The target is the pyrroloquinoline quinone biosynthesis peptide chaperone PqqD from Pseudonocardiaceae.

Target sequence: MSSDPGATRPAPPALPDTARPRLGPHLRLRFDRSRGKHVLLGPESVIVLNGTGADVVGLCDGSTTVAGIVDELRTRYQRPVDDEVRDFLARMAARRHVVVEPVTVEPVTVEEVR

Starting minibinder sequence: GYLLIDVELDFKGKTYTIRMFVSEEEFNIILDFLMENADKFDGVTVTINKDGRAEEYLKKYKNGEPLDRPPDMSVEEFIEFVKSLN

The predicted pose of the binder on its target:
Amino acid sequence: MSSDPGATRPAPPALPDTARPRLGPHLRLRFDRSRGKHVLLGPESVIVLNGTGADVVGLCDGSTTVAGIVDELRTRYQRPVDDEVRDFLARMAARRHVVVEPVTVEPVTVEEVR
Amino acid sequence: GYLLIDVELDFKGKTYTIRMFVSEEEFNIILDFLMENADKFDGVTVTINKDGRAEEYLKKYKNGEPLDRPPDMSVEEFIEFVKSLN
């Protein structure tokens, strides 16, 4: 058996607060009744969601901004969730599990988009 | 049949990628376990390799031929690995 002790990966770029993420078109949110949990099902993958992840995905409707999602869940949970939600969305976008409408075809450094 | 899967676990700034070659019954055990433990992780993704490379992998495994990337661990070892993460 070979167990990698884990690789530190560079954090993916955060989505702008004005972005309106939506679930990737190849993924479907499903409630697994036998296991009592939400998952995202793709053609070749299963993404297991924790409770916060399921709530974030449920708000990825293409109409709610990243800032709006953070504000909604902060209110719902009555605790700070900013980094947790933004980090989750960044990871999901990097894996193309959520998408935003492209703004340009050129690669651009967007450190100040937020 | 058998599935070649890669499980990616995001935990405390690290990503663990674990390859397993599992029966369909073992796959369901893994999913049950991951769903029960989902709150421990920042992300859990299971990828199922069903393309021609998975078929070649199965053929080599059945014939006892060397694998380019052998499975990292059994299902029991995986469960203990996840339980050991702090």
């Amino acid at each position: 058996m070979s167990s990698d002790p884990g690789a530190t990966r560079p954090a993916p770029p955060a989505l702008p607060d004005t972005a309106r993420p939506r679930l990737g078109p190849h993924l479907r949110l499903r409630f697994d009744r036998s296991r009592g949990k939400h998952v995202l099902l793709g053609p070749e993958s299963v993404i297991v969601l924790n409770g916060t992840g399921a709530d974030v995905v449920g708000l990825c409707d293409g109409s709610t901004t990243v800032a709006g999602i953070v504000d909604e869940l902060r209110t719902r949970y009555q605790r700070p969730v900013d980094d947790e939600v933004r980090d989750f969305l960044a990871r999901m976008a990097a894996r193309r599990h959520v998408v935003v409408e492209p703004v340009t075809v050129e690669p651009v450094t967007v450190e100040e988009v937020r | 049949g058998y599935l070649l899967i890669d499980v990616e676990l995001d935990f405390k700034g690290k990503t663990y990628t674990i390859r397993m070659f599992v029966s369909e019954e073992e796959f369901n055990i893994i999913l049950d376990f991951l769903m029960e433990n989902a709150d421990k992780f920042d992300g859990v993704t299971v990828t199922i390799n069903k393309d021609g490379r998975a078929e070649e992998y199965l053929k080599k495994y059945k014939n006892g031929e060397p694998l380019d990337r052998p499975p990292d661990m059994s299902v029991e070892e995986f469960i203990e690995f996840v339980k050991s993460l702090n």

All structures and outcomes here are computed predictions, untested by experiment.

Trial 1. What happens when the binder receives p.Ala38Pro in its first helix and p.Arg53Ser in a loop?

Prediction: The pair is advantageous and becomes the baseline. Ala38 rests against target Asn50, while Pro38 also reaches target Lys37, and binder Asp39 gains a hydrogen bond to Asn50. Position 53 has no lasting contact either way, so proline is the likelier contributor, though this trial cannot separate them.

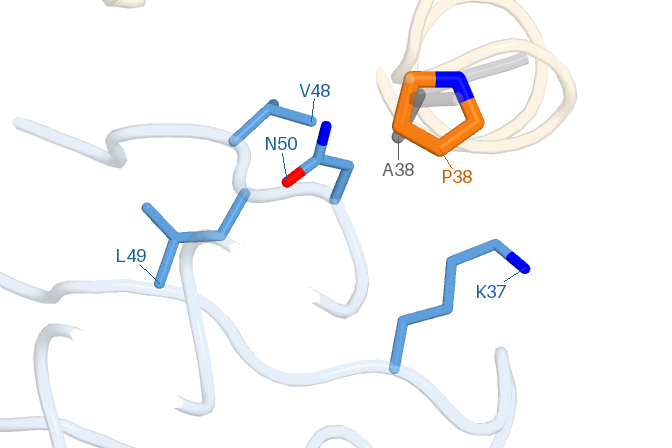
The p.Ala38Pro site with target Lys37, Val48, Leu49 and Asn50, showing the old side chain in gray, the new in orange and target residues in blue. Only one of the repeated predictions is pictured each time, with dashes for its possible hydrogen bonds; the description keeps to bonds found in a majority of the models.

Trial 2. How does the binder fare with p.Asp10Glu in its first strand and p.Lys50Ile in its third?

Prediction: Together they are severely damaging. Glu10 adds a salt bridge with target Arg91 to the one with Arg95. Ile50 still touches target Glu44 but loses lysine's hydrogen bond to the backbone of target Pro43. The binder shifts, giving up backbone bonds to target Ala7 and Arg9.

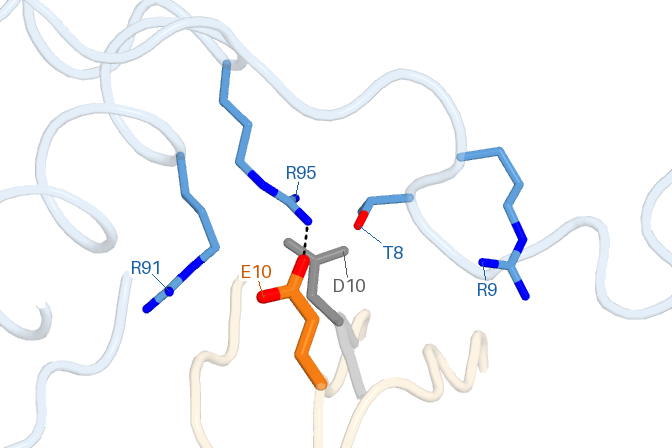
The p.Asp10Glu site with target Thr8, Arg9, Arg91 and Arg95.

Trial 3. What if p.Asp10Glu comes instead with p.Asn49Ser in the third strand?

Prediction: This combination is damaging. Glu10 again pairs with target Arg91 and Arg95, and position 49 makes no persistent contact, but binder Tyr16 leaves target Asp4 and binder Lys50 loses its bond to target Pro43. The longer acid, shared by both setbacks, is a suspect, though not tested alone.

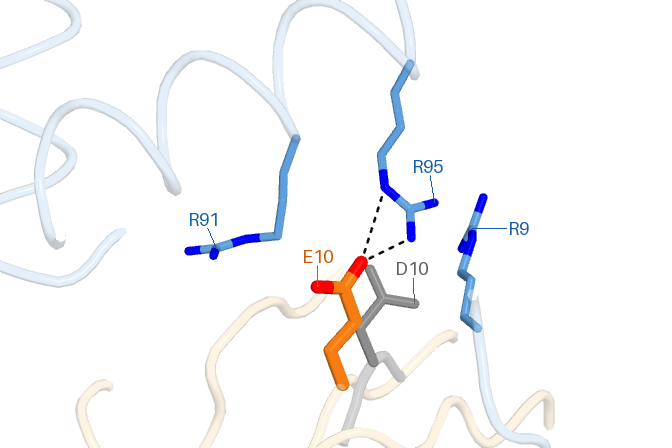
The p.Asp10Glu site with target Arg9, Arg91 and Arg95.

Trial 4. What comes of combining p.Asn49Ser with p.Val44Gly, in the loop before the third strand?

Prediction: The result is advantageous, and both mutations join the baseline. Val44 touches target Val48 and bonds to its backbone, whereas Gly44 bonds to the backbone of target Asn50. Binder Pro38 gains target Leu49, and Ser49 just grazes target Glu44 and Ser45. Glycine's flexibility may permit the new backbone pairing, but its effect is not isolated.

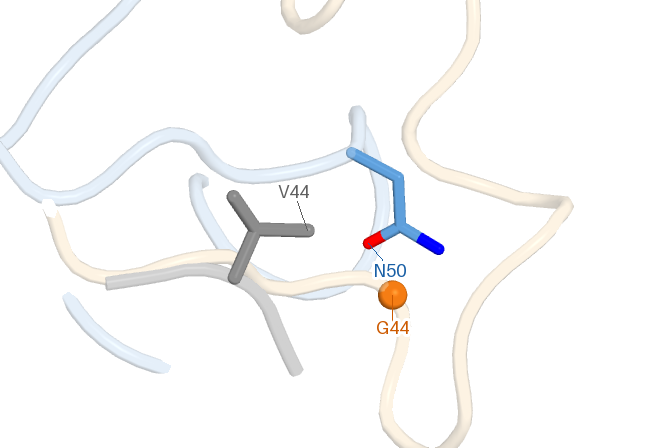
The p.Val44Gly site with target Asn50, the old binder overlaid on the new pose.

Trial 5. What follows from p.Glu8Asp in the first strand and p.Asp32Val in the first helix?

Prediction: They are strongly damaging. Asp8 forms salt bridges with target Arg9 and Arg95 but no longer lies against Arg95. Uncharged Val32 loses the salt bridge to target Arg35, and binder Leu31 leaves that arginine as the pose changes. A poorer fit at Arg35 or Arg95 could be responsible.

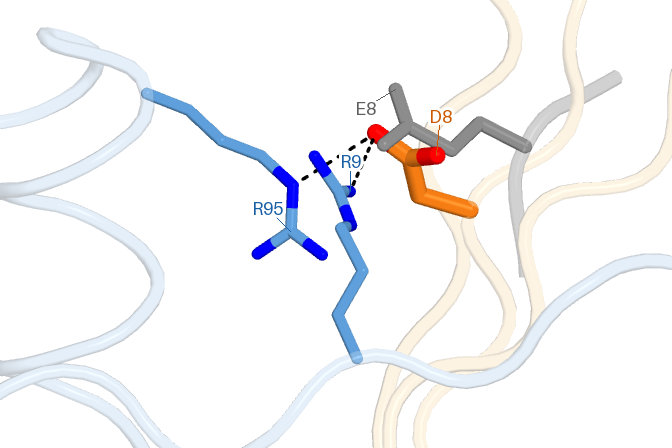
The p.Glu8Asp site with target Arg9 and Arg95.

Trial 6. What does the reversal p.Pro38Ala do alone?

Prediction: Restoring alanine is damaging. Proline sits against target Leu49 and Asn50, which alanine only brushes, and the binder moves. This supports a benefit from proline itself, perhaps because its ring both fills the space and restrains the backbone.

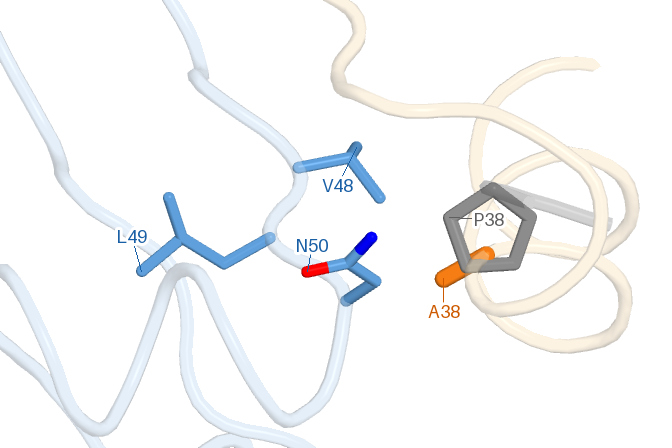
The p.Pro38Ala site with target Val48, Leu49 and Asn50.

Trial 7. How does the loop mutation p.Asp72Gly affect the design?

Prediction: It is highly damaging. The backbone of Asp72 hydrogen-bonds to target Ser3, while glycine holds no stable contact. The binder shifts and its second strand loses contacts with target Gly6 and Ala7. A floppier loop may unsettle the hold on the target's N-terminal tail.

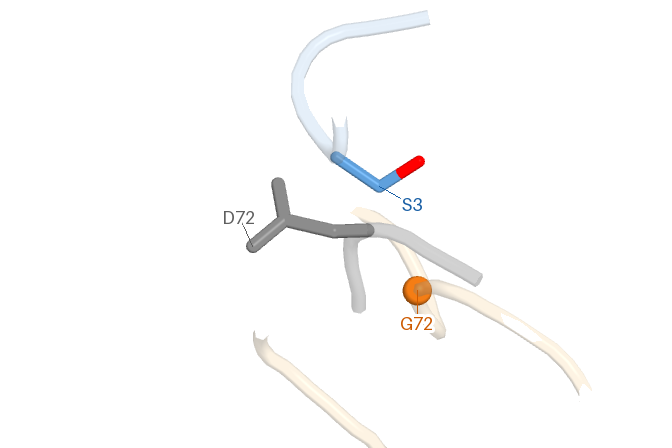
The p.Asp72Gly site with target Ser3.

Trial 8. What is the effect of p.Gly43Leu, in the loop before the third strand?

Prediction: Leucine here is severely damaging. It reaches target Arg91, Met92 and Arg95, where glycine only skims Phe88 and Arg91. However, the binder is displaced, with Pro38 losing target Leu49 and Asp39 its bond to target Asn50. The added bulk seems to cost more than it earns.

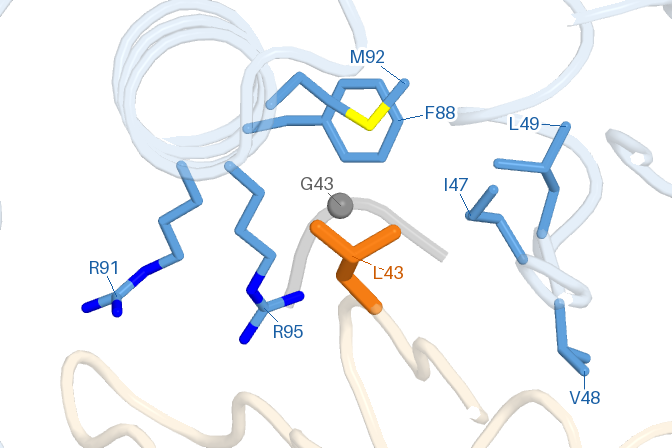
The p.Gly43Leu site with target Phe88, Arg91, Met92 and Arg95, the old binder overlaid on the new pose.

Trial 9. What about p.Leu31Ile in the first helix?

Prediction: The swap is very damaging. Leucine lies against target Arg35, whereas isoleucine meets target Val46 in an altered pose, and binder Asn28 loses its hydrogen bond to Arg35. The two side chains are equal in size, so branching probably matters.

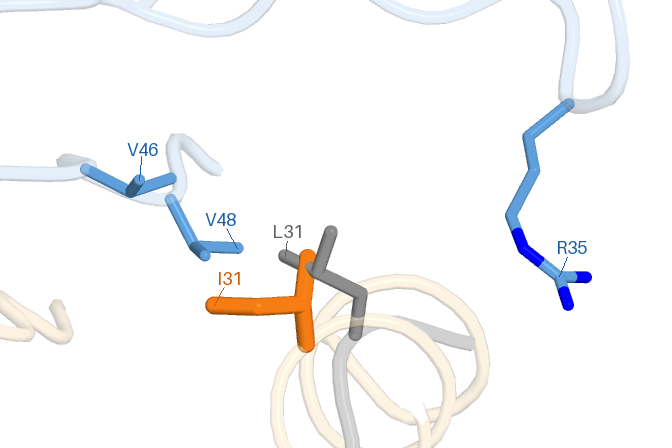
The p.Leu31Ile site with target Arg35, Val46 and Val48.

Trial 10. How do p.Phe27Asp in the first helix and p.Thr47Arg in the third strand fare?

Prediction: They are severely damaging. In the baseline, Phe27 grazes target Val46, and Thr47 touches target Ile47 and hydrogen-bonds to target His97. The variant cannot be placed reliably, so its contacts offer no explanation. Aspartate might disturb the binder's core, or arginine might be repelled by target Arg95.

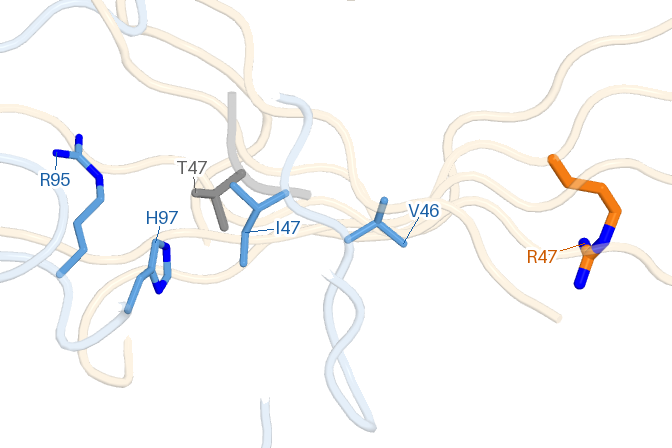
The p.Thr47Arg site with target Val46, Ile47, Arg95 and His97, the variant overlaid on the earlier pose.

Trial 11. What happens when p.Pro38Ala is joined by p.Thr47Glu?

Prediction: The outcome is damaging. Ala38 keeps target Asn50 but loses Leu49. Glu47 gives up target Ile47 and His97 for faint contact with Glu44 and Ser45, and the binder shifts. Since alanine is damaging alone, glutamate's share is unclear.

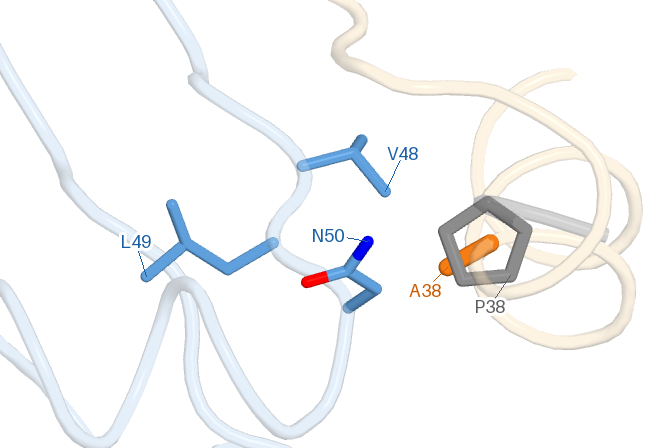
The p.Pro38Ala site with target Val48, Leu49 and Asn50.

Trial 12. What results from p.Gly13Trp in a loop and p.Thr17Glu in the second strand?

Prediction: This pair is strongly damaging. Tryptophan, like glycine, makes only glancing contacts. Position 17, previously unengaged, gains a salt bridge with target Arg9 and a backbone bond to target Ala7, while binder Thr15 switches its backbone bond from Ala7 to Arg9. The tail appears to slide into a less favorable alignment.

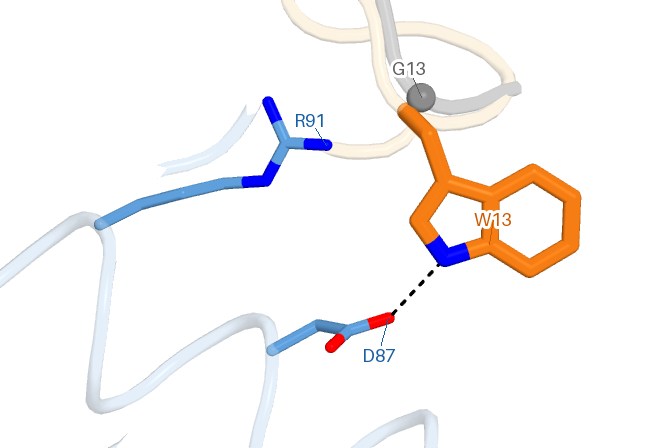
The p.Gly13Trp site with target Asp87 and Arg91, the old binder overlaid on the new pose.

Trial 13. What do p.Tyr16Met in the second strand and p.Met73Phe in a loop do?

Prediction: Their joint effect is highly damaging. Tyr16 covers target Pro5 and Gly6, whereas methionine scarcely reaches Ala7 and Thr8 in a shifted pose. Phe73 loses Met73's light touch on target Ser3. A flat ring at 16 may suit the tail better, though either mutation could be responsible.

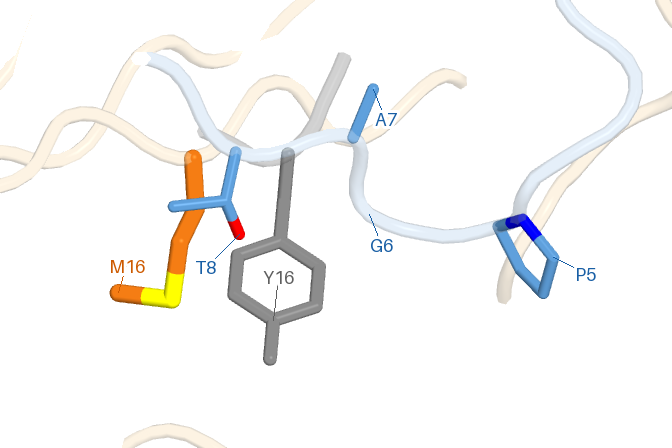
The p.Tyr16Met site with target Pro5, Gly6, Ala7 and Thr8.

Trial 14. How does the design respond to p.Asn28Asp and p.Asp39Thr, both in the first helix?

Prediction: The two are severely damaging together. Asp28 turns a hydrogen bond with target Arg35 into a salt bridge, but Thr39 loses aspartate's bond to target Asn50, and binder Gly44 loses its backbone bond there too. The losses around Asn50 plausibly outweigh the new charge pair.

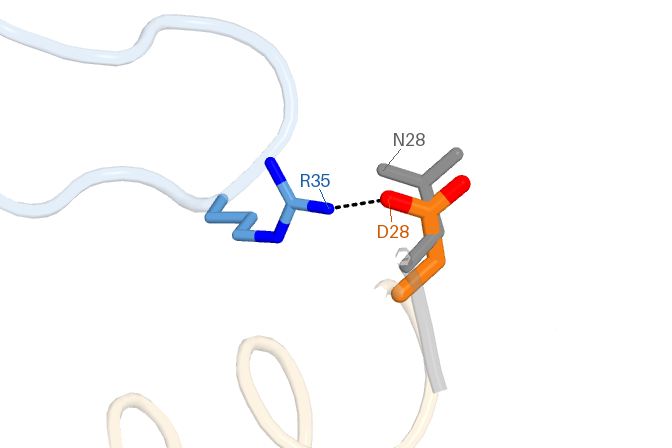
The p.Asn28Asp site with target Arg35.

Trial 15. What does p.Lys50Glu do in the third strand?

Prediction: Reversing the charge is very damaging. Lys50 lies along target Glu44 and bonds to its backbone, whereas Glu50 puts one negative charge beside another. Repulsion probably drives the accompanying shift, which also costs contacts with target Pro5, Ala7 and Leu49.

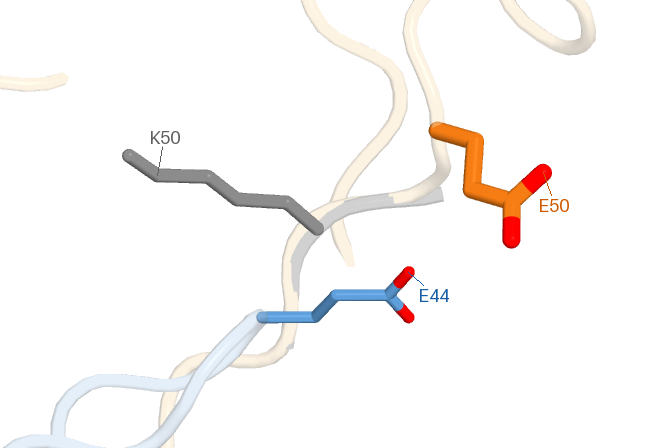
The p.Lys50Glu site with target Glu44, the old binder overlaid on the new pose.

Trial 16. What comes of p.Asp32Tyr in the first helix with the loop mutation p.Gly43Glu?

Prediction: They are strongly damaging. Tyr32 touches target Arg35 but cannot keep the salt bridge. Glu43 reaches target Ile47 and Phe88 and pairs with Arg91 and Arg95, yet the binder moves and its Asn28 loses target Arg35. As with leucine, filling position 43 may displace a better arrangement.

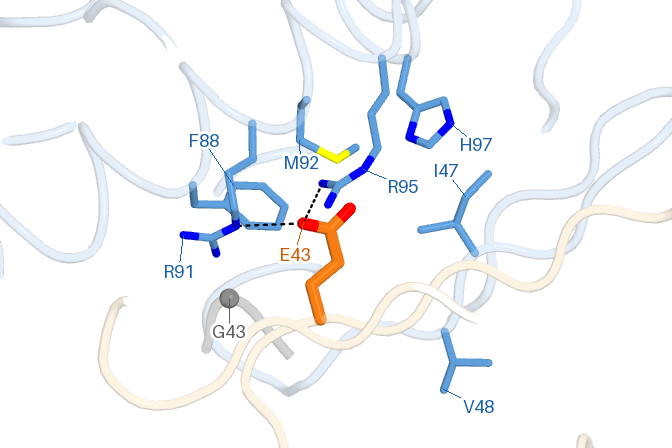
The p.Gly43Glu site with target Ile47, Phe88, Arg91 and Arg95, the old binder overlaid on the new pose.

Trial 17. What if the first helix carries p.Leu31Ala and p.Asp32Gly?

Prediction: Trimming both is severely damaging. Leucine's packing and aspartate's salt bridge with target Arg35 disappear, as does the hydrogen bond from binder Asn28. Stripping that arginine of these partners is a likely cause, and glycine may also weaken the helix.

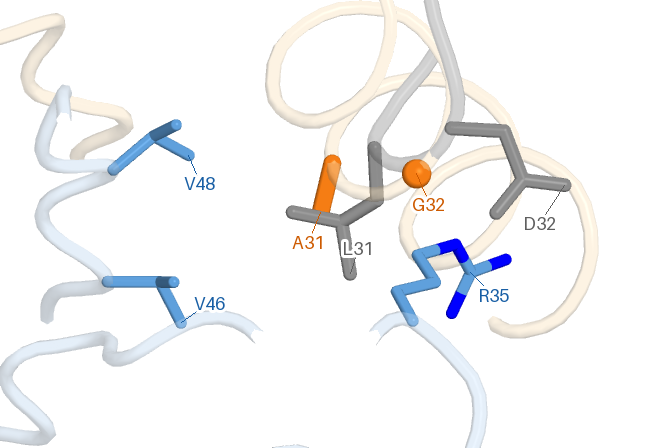
The p.Leu31Ala and p.Asp32Gly sites with target Arg35, Val46 and Val48.

Trial 18. What is the effect of p.Thr45Ile in the third strand?

Prediction: It is advantageous and enters the baseline. Threonine contacts target Phe88, while isoleucine also nestles against Arg91, Met92 and Arg95. A larger nonpolar group probably suits this patch of aromatic ring, methionine and arginine stems, while keeping the branched shape that strands favor. Binder Thr47 and Tyr16 gain hydrogen bonds to target Arg95 and Asp4, respectively.

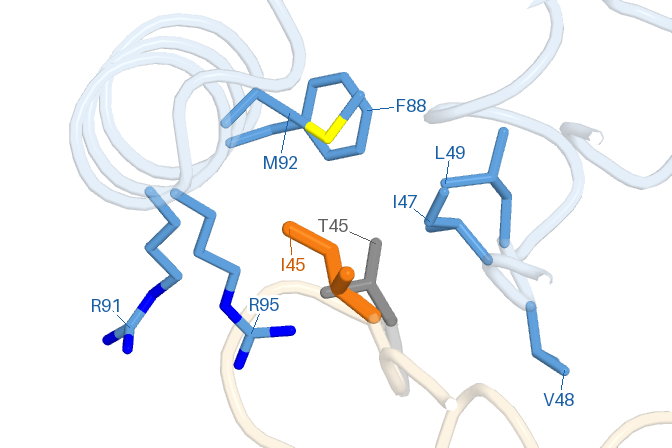
The p.Thr45Ile site with target Ile47, Phe88, Arg91, Met92 and Arg95.

Trial 19. How does p.Asn28Asp fare alongside the loop mutation p.Gly44Asn?

Prediction: The combination is highly damaging. Asp28 again forms a salt bridge with target Arg35. Asn44 touches target Asn50 but lacks glycine's backbone bond, and binder Tyr16 loses target Asp4. The loop may need glycine's flexibility, although Asp28, present in two damaging pairs, is also suspect.

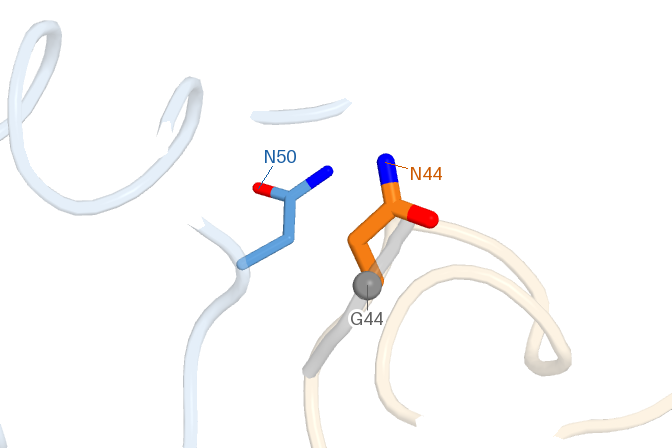
The p.Gly44Asn site with target Asn50.

The best design is the baseline from trial 18, carrying p.Ala38Pro, p.Val44Gly, p.Thr45Ile, p.Asn49Ser and p.Arg53Ser. This set is predicted to be strongly advantageous over the start, with a confidently modelled interface.

Final sequence: GYLLIDVELDFKGKTYTIRMFVSEEEFNIILDFLMENPDKFDGGIVTISKDGSAEEYLKKYKNGEPLDRPPDMSVEEFIEFVKSLN

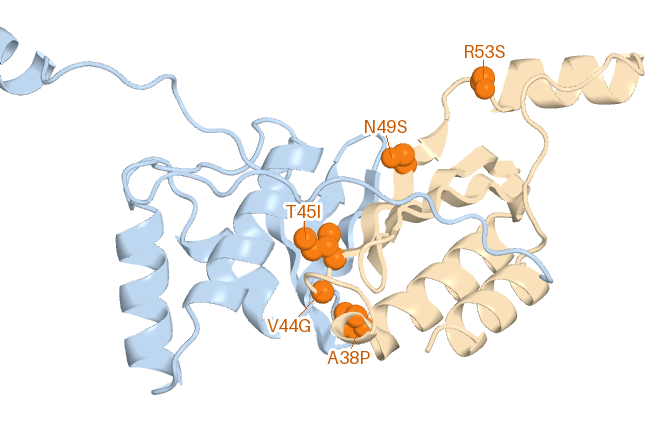
The whole final complex, with the target pale blue, the binder pale orange and side chains that differ from the start as orange spheres.

The predictions favor a binder whose Gly44, Val46, Ile48 and Lys50 pair backbone to backbone with target Asn50, Val48, Val46 and Glu44. The best-supported gains are nonpolar isoleucine at binder position 45, against target Phe88 and Met92, and proline at 38, against target Leu49 and Asn50. The favored design also keeps acids at 8 and 10 for target Arg91 and Arg95, Asp39 for target Asn50, and Thr47 for target His97. Binder Asn28, Leu31 and Asp32 surround target Arg35, while binder Thr15 and aromatic Tyr16 hold the target's tail.

On the binder, the predictions disfavor bulk at 43, negative charge at 50, isoleucine at 31 and glycine at 72. Paired mutations also caution against replacing Asp32, Asp39, Gly44 or Thr47. Extra salt bridges are not enough: added contact is predicted to help most when it preserves the fit along the target's strand and tail and around Arg35.